Side-chain replacements in a minibinder against SIRV coat protein

The binder covers a helical surface of the SIRV coat protein, where aromatic and small aliphatic side chains lie among polar and charged ones. It is 73 residues long and meets this surface with its first and third helices. All structures and binding effects here are computed from modelled interfaces, and none is measured.

Target sequence: MQTNVPKFTAVAEQVSAVLSQYGITGPNRAIYQGFGLKVARALNRLGGGPALVNMINGLKAYYISAFNANPTVLDAVTDIITGSPTGYVSGGSGHHHHHH

Starting binder: MKKKYNESELLEALAEAFDELDSKKKITISDIRKAYRKISERYKNSPEALNVIKIQFQLEYKLSDSEIDSFLV

Predicted structure:
């Protein structure tokens, strides 16, 4: 099985679908797209593990504080990105369960 | 004129632009302005795409509205 990191285009399509499912439009859509972009870029750099979990948790806290982002939507965007068919998410020592 | 854009394509282009800037030893405001102008020109016929580009650059480099608006003067 190839271990290729998913191309960002596929991740971006999944993020767009989640945002549409939650009815996120207008300027608020760009906020969540930016969050997804940062998560996907972090995934590509870090691959997984506790470092990725810690960065994502920090990003979620930042977006909630700075933009009053809806945590449920942030979690859904995170889950779709990190739960991609390539299986790049690992539980690590962080002990969080994000999907399955 | 109302011209839609491909969200996936734009987000990929933004990721590429930010990665190119991140590869520099020192990112200057001139580097950011040049990258912003380049991607904005690519999407100049889509107000929706231009707004996304503006927001993403503001988020990435902590730019105020007045700072980023000055990039396209």
């Amino acid at each position: 099985m190839q271990t290729n990191v998913p191309k960002f285009t596929a991740v971006a399509e999944q993020v767009s679908a989640v945002l549409s499912q939650y009815g996120i439009t207008g300027p608020n859509r760009a906020i969540y797209q930016g969050f997804g972009l940062k998560v996907a870029r972090a995934l590509n750099r870090l691959g997984g593990g506790p470092a990725l979990v810690n960065m994502i948790n920090g990003l979620k806290a930042y977006y909630i504080s700075a933009f009053n982002a809806n945590p449920t939507v942030l979690d859904a965007v995170t889950d779709i990105i990190t739960g991609s068919p390539t299986g790049y998410v690992s539980g690590g020592s962080g002990h969080h369960h994000h999907h399955h | 004129m109302k011209k839609k854009y491909n969200e996936s394509e734009l987000l990929e282009a933004l990721a590429e632009a930010f990665d190119e800037l991140d590869s520099k030893k020192k990112i200057t405001i001139s580097d950011i302005r040049k990258a912003y102008r380049k991607i904005s020109e690519r999407y100049k016929n889509s107000p929706e795409a231009l707004n996304v580009i503006k927001i993403q650059f503001q988020l990435e480099y902590k730019l105020s509205d007045s700072e980023i608006d000055s990039f396209l003067v």

Each variant is built on and compared with the template, the best design up to that point, which at first is the starting binder. Replacements always refer to binder residues.

1. Ser8Gln/Glu12His/Ala15Ile alters three positions in helix 1. Ser8 rests on target Glu13 and hydrogen-bonds to its backbone, Glu12 hydrogen-bonds to target Thr9, and Ala15 lies against target Phe8. With these replacements, predicted affinity falls. The model finds no reliable binding arrangement, so new contacts cannot be assigned. The larger side chains may crowd the interface, but their effects cannot be separated.

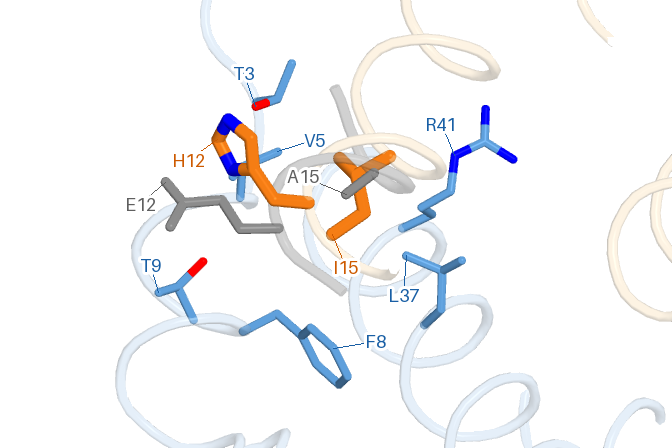
Ala15Ile and Glu12His near target Phe8, Thr9 and Leu37, with old side chains in gray, new ones in orange and target residues in blue. In every panel, a dashed line is a polar contact in that particular model; the description keeps to bonds found in a majority of the models.

2. In Glu7Arg/Leu11Ile, the original Glu7 forms a salt bridge with target Arg29 and hydrogen bonds with Ser16 and Gln33, while Leu11 sits against target Phe8, Ala12 and Gln33. Binding is predicted to be impaired, and the binder's placement becomes uncertain. Arginine would face a like charge at target Arg29, a plausible cause, although the branching of isoleucine may also contribute.

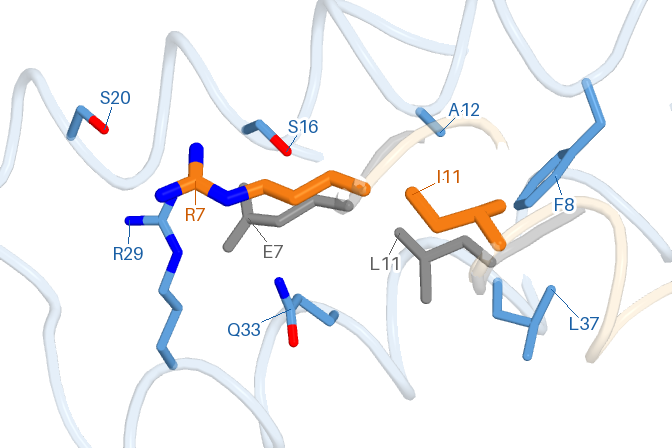
Leu11Ile and Glu7Arg, laid onto the earlier design's pose, near target Phe8, Ala12, Ser16, Arg29 and Gln33.

3. Leu14Ile/Gln56Glu replaces a leucine that grazes target Leu37 and a helix 3 glutamine that hydrogen-bonds to the backbone of target Ala30. Modelled binding is about as strong as in the template, which is retained. Ile14 packs against target Leu37, Glu56 meets target Gly34 and pairs with Lys38, and binder Val52 settles on target Ala30. These gains may be offset by the loss of hydrogen bonds from position 56 and from binder Glu12 to target Thr9.

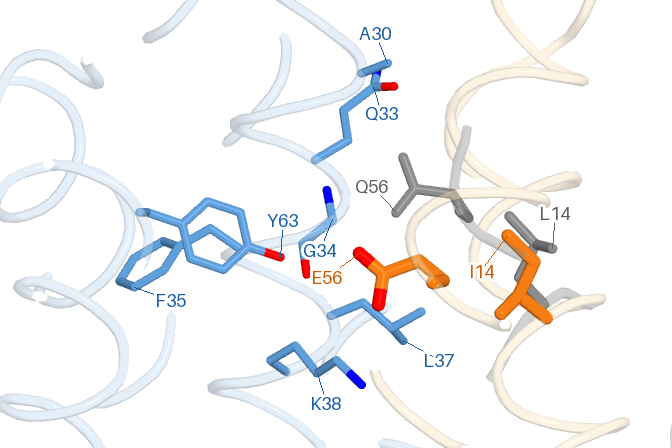
Gln56Glu and Leu14Ile near target Ala30, Gly34, Leu37 and Lys38.

4. Ser8Ile/Val52Ser/Gln56Arg removes the side chains that hydrogen-bond to the target backbone at Glu13 and Ala30, along with a valine lightly touching target Ala30 and Gln33. The combination seems to hurt predicted binding, and no dependable pose emerges. Arginine adds positive charge near target Lys38 and serine removes nonpolar surface, but no single replacement can be blamed.

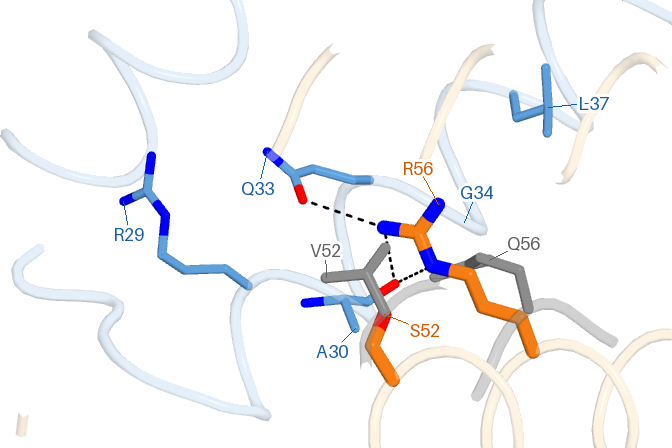
Gln56Arg and Val52Ser near target Arg29, Ala30, Gln33 and Gly34.

5. Ser8Asp/Asp19Ile changes the serine on target Glu13 and an aspartate salt-bridged to target Arg41. Introduced into the template, the pair loosens computed binding and leaves the docking unresolved. Asp8 would put an acid beside target Glu13, and Ile19 cannot form a salt bridge. Either could account for the decline.

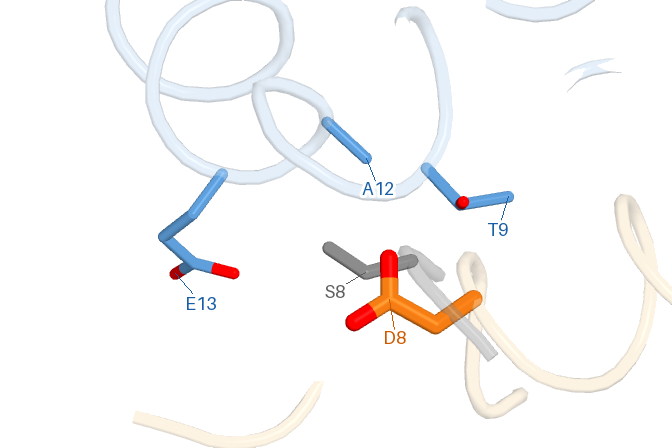
Ser8Asp near target Thr9, Ala12 and Glu13.

6. Leu11Tyr/Asp19Asn/Gln56His affects the leucine against target Phe8, Ala12 and Gln33, the acid paired with target Arg41, and the glutamine bonded to target Ala30. The change is predicted to hurt, again without a trustworthy pose. Rings at positions 11 and 56 may be too bulky, and asparagine gives up the charge at 19.

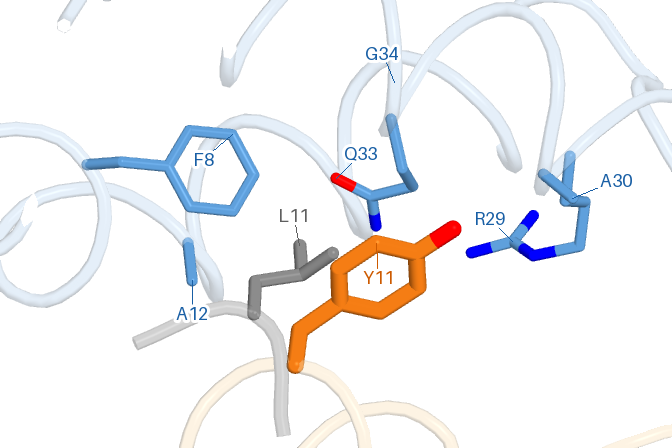
Leu11Tyr near target Phe8, Ala12 and Gln33.

7. Phe18Tyr adds a hydroxyl to a ring lying against target Leu37 and Arg41. Predicted affinity holds steady, and the template stays. Tyrosine keeps both contacts, which suggests that the ring does the work and the hydroxyl is merely accommodated.

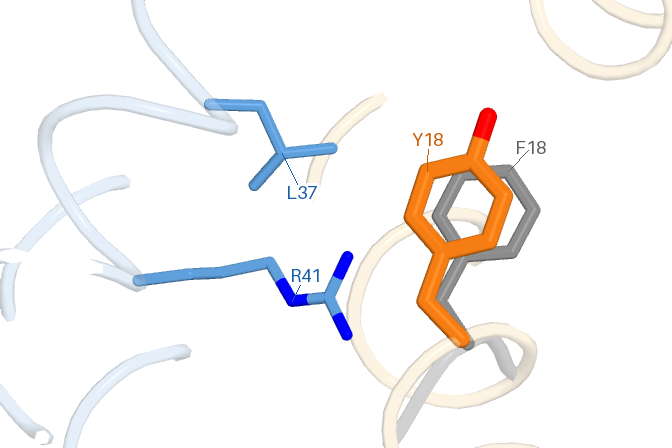
Phe18Tyr beside target Leu37 and Arg41.

8. Leu11Asn/Asp22Gln replaces the leucine on target Phe8, Ala12 and Gln33, and a second aspartate paired with target Arg41. Modelled binding is impaired, with no well-defined complex. The variant sacrifices both a hydrophobic side chain and a complementary charge. All three variants that alter Leu11 have lost ground, although each carries other replacements.

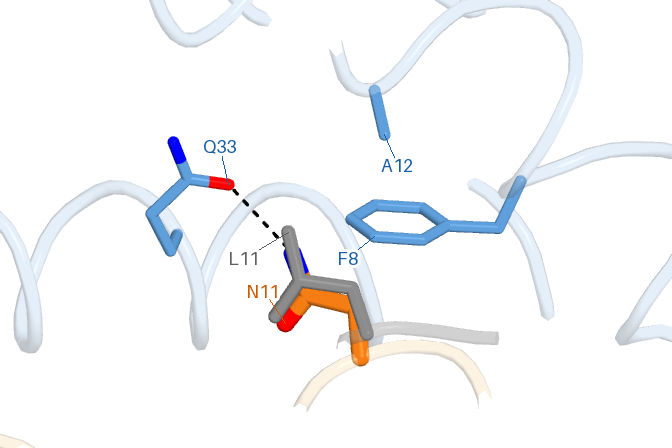
Leu11Asn near target Phe8, Ala12 and Gln33.

9. Val73Ala shortens the last residue of the binder, which has no stable contact with the target. The predicted association is about as strong as in the template, and the replacement is not kept. Ala73 also stays clear of the target. Binder Glu7 gains packing on target Arg29 and binder Leu59 gains a backbone hydrogen bond to target Lys38, but these distant shifts may be only modelling variation.

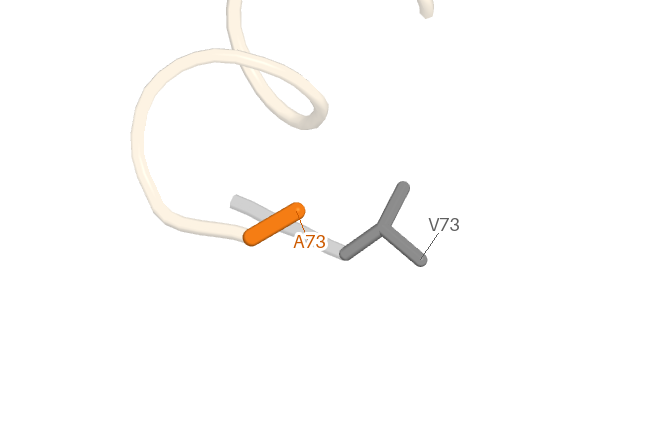
Val73Ala, with no target residue close enough to be drawn.

10. Ser8Ile/Ala15Gly/Gln56Leu replaces the side chains hydrogen-bonded to the backbone of target Glu13 and Ala30, and removes the methyl group on target Phe8. The combination appears to help predicted binding, and it becomes the template. Ile8 packs against target Ala12 and Glu13, while Gly15 only brushes target Val5 and Leu37. Leu56 covers target Ala30 and Gly34, and binder Val52 closes on Ala30. Nonpolar side chains probably suit the flat patches left by these small target residues, though the credit cannot be divided. Ser8Ile also occurs in variant 4, so it does not ensure a gain.

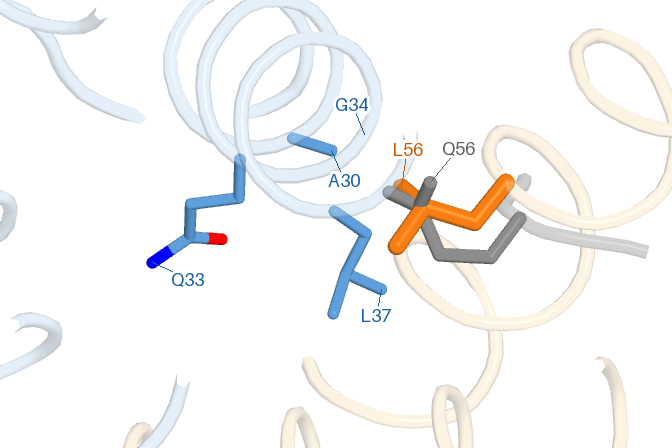
Gln56Leu near target Ala30, Gln33, Gly34 and Leu37.

11. Asp19Glu lengthens the acid paired with target Arg41 by one methylene. Built into the template, it greatly tightens predicted binding and is carried forward. Glu19 now lies against target Phe8, and its salt bridge to Arg41 is no longer seen. The gain belongs to this replacement alone, and may arise because the longer chain covers the aromatic ring while keeping a negative charge near basic target residues.

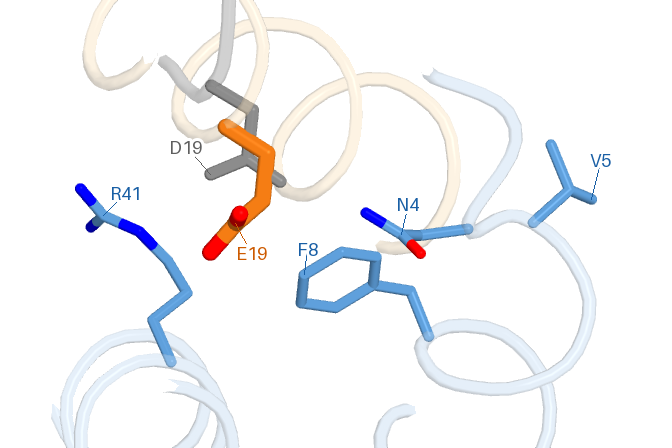
Asp19Glu near target Asn4, Val5, Phe8 and Arg41.

12. Glu12Val/Leu59Ile replaces the glutamate hydrogen-bonded to target Thr9 and a leucine that, in this template, contacts target Ile31 and Phe67. The change is predicted to help greatly, and both replacements enter the template. Val12 packs against target Phe8 and Thr9, while Ile59 keeps only the Phe67 contact. Burying more of target Phe8 is a likely benefit, although isoleucine may also fit better at 59.

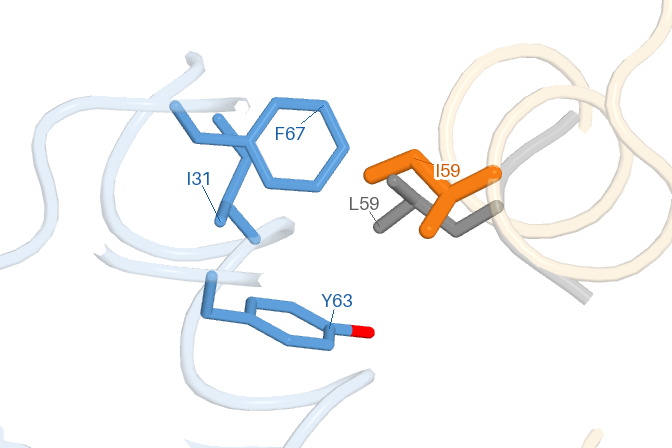
Leu59Ile near target Ile31, Tyr63 and Phe67.

13. Phe18Tyr/Glu67Gln changes the ring now resting on target Arg41 and a helix 4 glutamate with no lasting target contact. Computed affinity holds roughly steady, so neither replacement is adopted. Tyr18 touches target Leu37 as well as Arg41, and Gln67 remains outside the interface. As in variant 7, the two aromatic residues appear interchangeable.

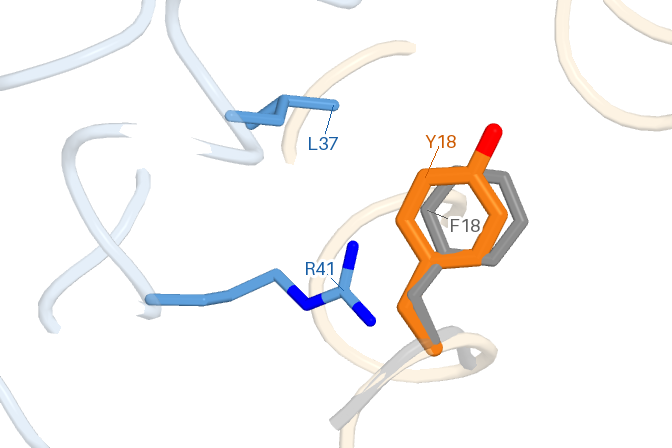
Phe18Tyr with target Leu37 and Arg41.

14. Glu16Leu/Phe18Leu replaces a glutamate at the edge of target Phe8 and the ring on target Arg41. Predicted binding is impaired, and the variant is set aside. Leu16 packs against target Asn4 and Phe8, Leu18 still meets Arg41, and binder Glu19 gains a hydrogen bond to target Asn4. These contacts do not explain the loss. A flat ring may suit the arginine better than leucine does, or removing an acid near this basic region may be costly.

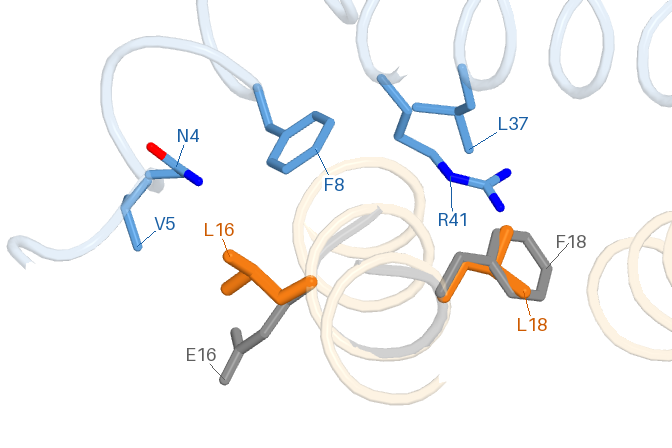
Glu16Leu and Phe18Leu near target Asn4, Phe8, Leu37 and Arg41.

15. Glu19Asp/Asp22Glu/Ile59Leu reverses two adopted replacements and lengthens one acid. In this template, Glu19 lies on target Phe8 and pairs with Lys7, Asp22 pairs with target Arg41, and Ile59 contacts target Phe67. The modelled interaction is weaker than in the template, which stays. Asp19 bridges target Lys7 and Arg41 and still touches Phe8, but Glu22 hardly reaches Arg41. Leu59 meets target Tyr63 and Phe67, and binder Glu16 packs on target Phe8. The result agrees with variant 11 and suggests that the placement of the acids matters more than the number of salt bridges, though position 59 may contribute.

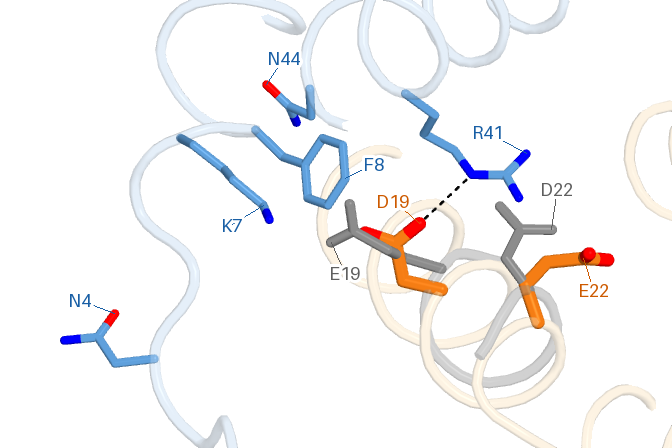
Glu19Asp and Asp22Glu near target Lys7, Phe8 and Arg41.

16. Lys2Pro/Leu14Ile/Glu67Gln alters two residues without persistent target contacts and the leucine that skims target Leu37. The set seems not to matter for predicted binding and is not kept. Pro2 and Gln67 stay off the interface. Ile14 packs against target Leu37, as in variant 3, again without an evident benefit.

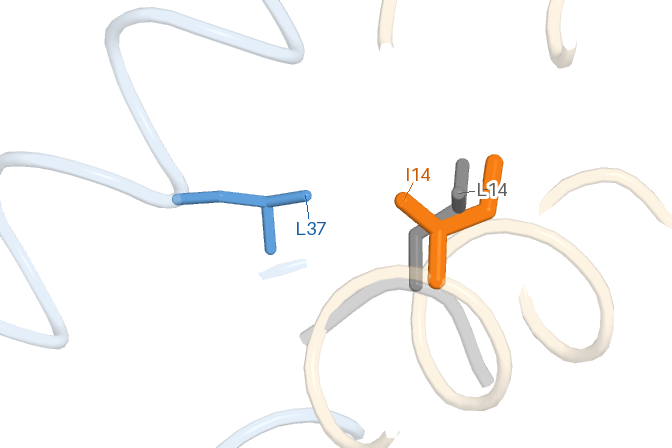
Leu14Ile beside target Leu37.

17. Leu56Trp enlarges the side chain covering target Ala30 and Gly34. Placed in the template, it greatly loosens predicted binding and is rejected. Trp56 hydrogen-bonds to the backbone of target Ala30 and contacts Ala30, Gln33, Gly34 and Leu37. The added contacts do not account for the decline. The indole may be too large for this shallow site, forcing the helices to sit less well together.

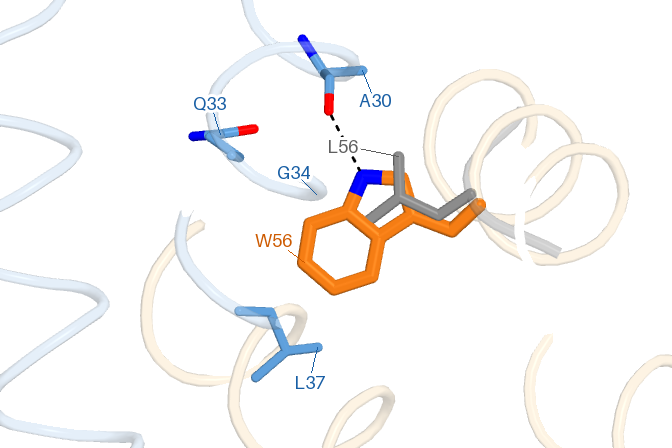
Leu56Trp near target Ala30, Gln33, Gly34 and Leu37.

The best design overall is variant 12, which carries Ser8Ile/Glu12Val/Ala15Gly/Asp19Glu/Gln56Leu/Leu59Ile. Its interface is modelled with confidence, and its predicted binding is far better than that of the starting binder.

Final binder: MKKKYNEIELLVALGEAFEELDSKKKITISDIRKAYRKISERYKNSPEALNVIKILFQIEYKLSDSEIDSFLV

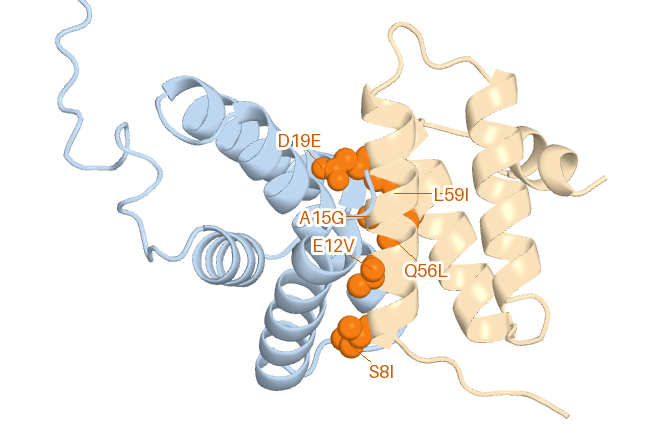
The final complex, with the target in pale blue, the binder in pale orange and side chains that differ from the start as orange spheres.

The predictions favor a binder with compact nonpolar side chains along both contact helices. On helix 1, Ile8, Leu11 and Val12 cover target Phe8, Thr9, Ala12, Glu13 and Gln33, with glycine accommodated at 15. On helix 3, Val52, Ile55 and Leu56 cover target Pro27, Ala30 and Gly34, and Ile59 meets target Phe67. Position 18 accepts either phenylalanine or tyrosine against target Arg41.

Around this packing, the models favor acids that reach the target's basic residues: binder Glu7 to Arg29, Glu19 to Lys7, Asp22 to Arg41, and Glu60 to Lys38 and Arg41. Glutamate is clearly preferred to aspartate at 19, where it also rests on target Phe8. Tryptophan at 56 is the clearest thing to avoid. On the weaker evidence of combined replacements, the predictions also disfavor replacing Leu11, losing the ring at 18, removing the acids at 7, 19 or 22, and placing an acid at 8 or arginine at 56. The replacements tried away from the interface bring no predicted gain, and extra contacts do not by themselves indicate a better design.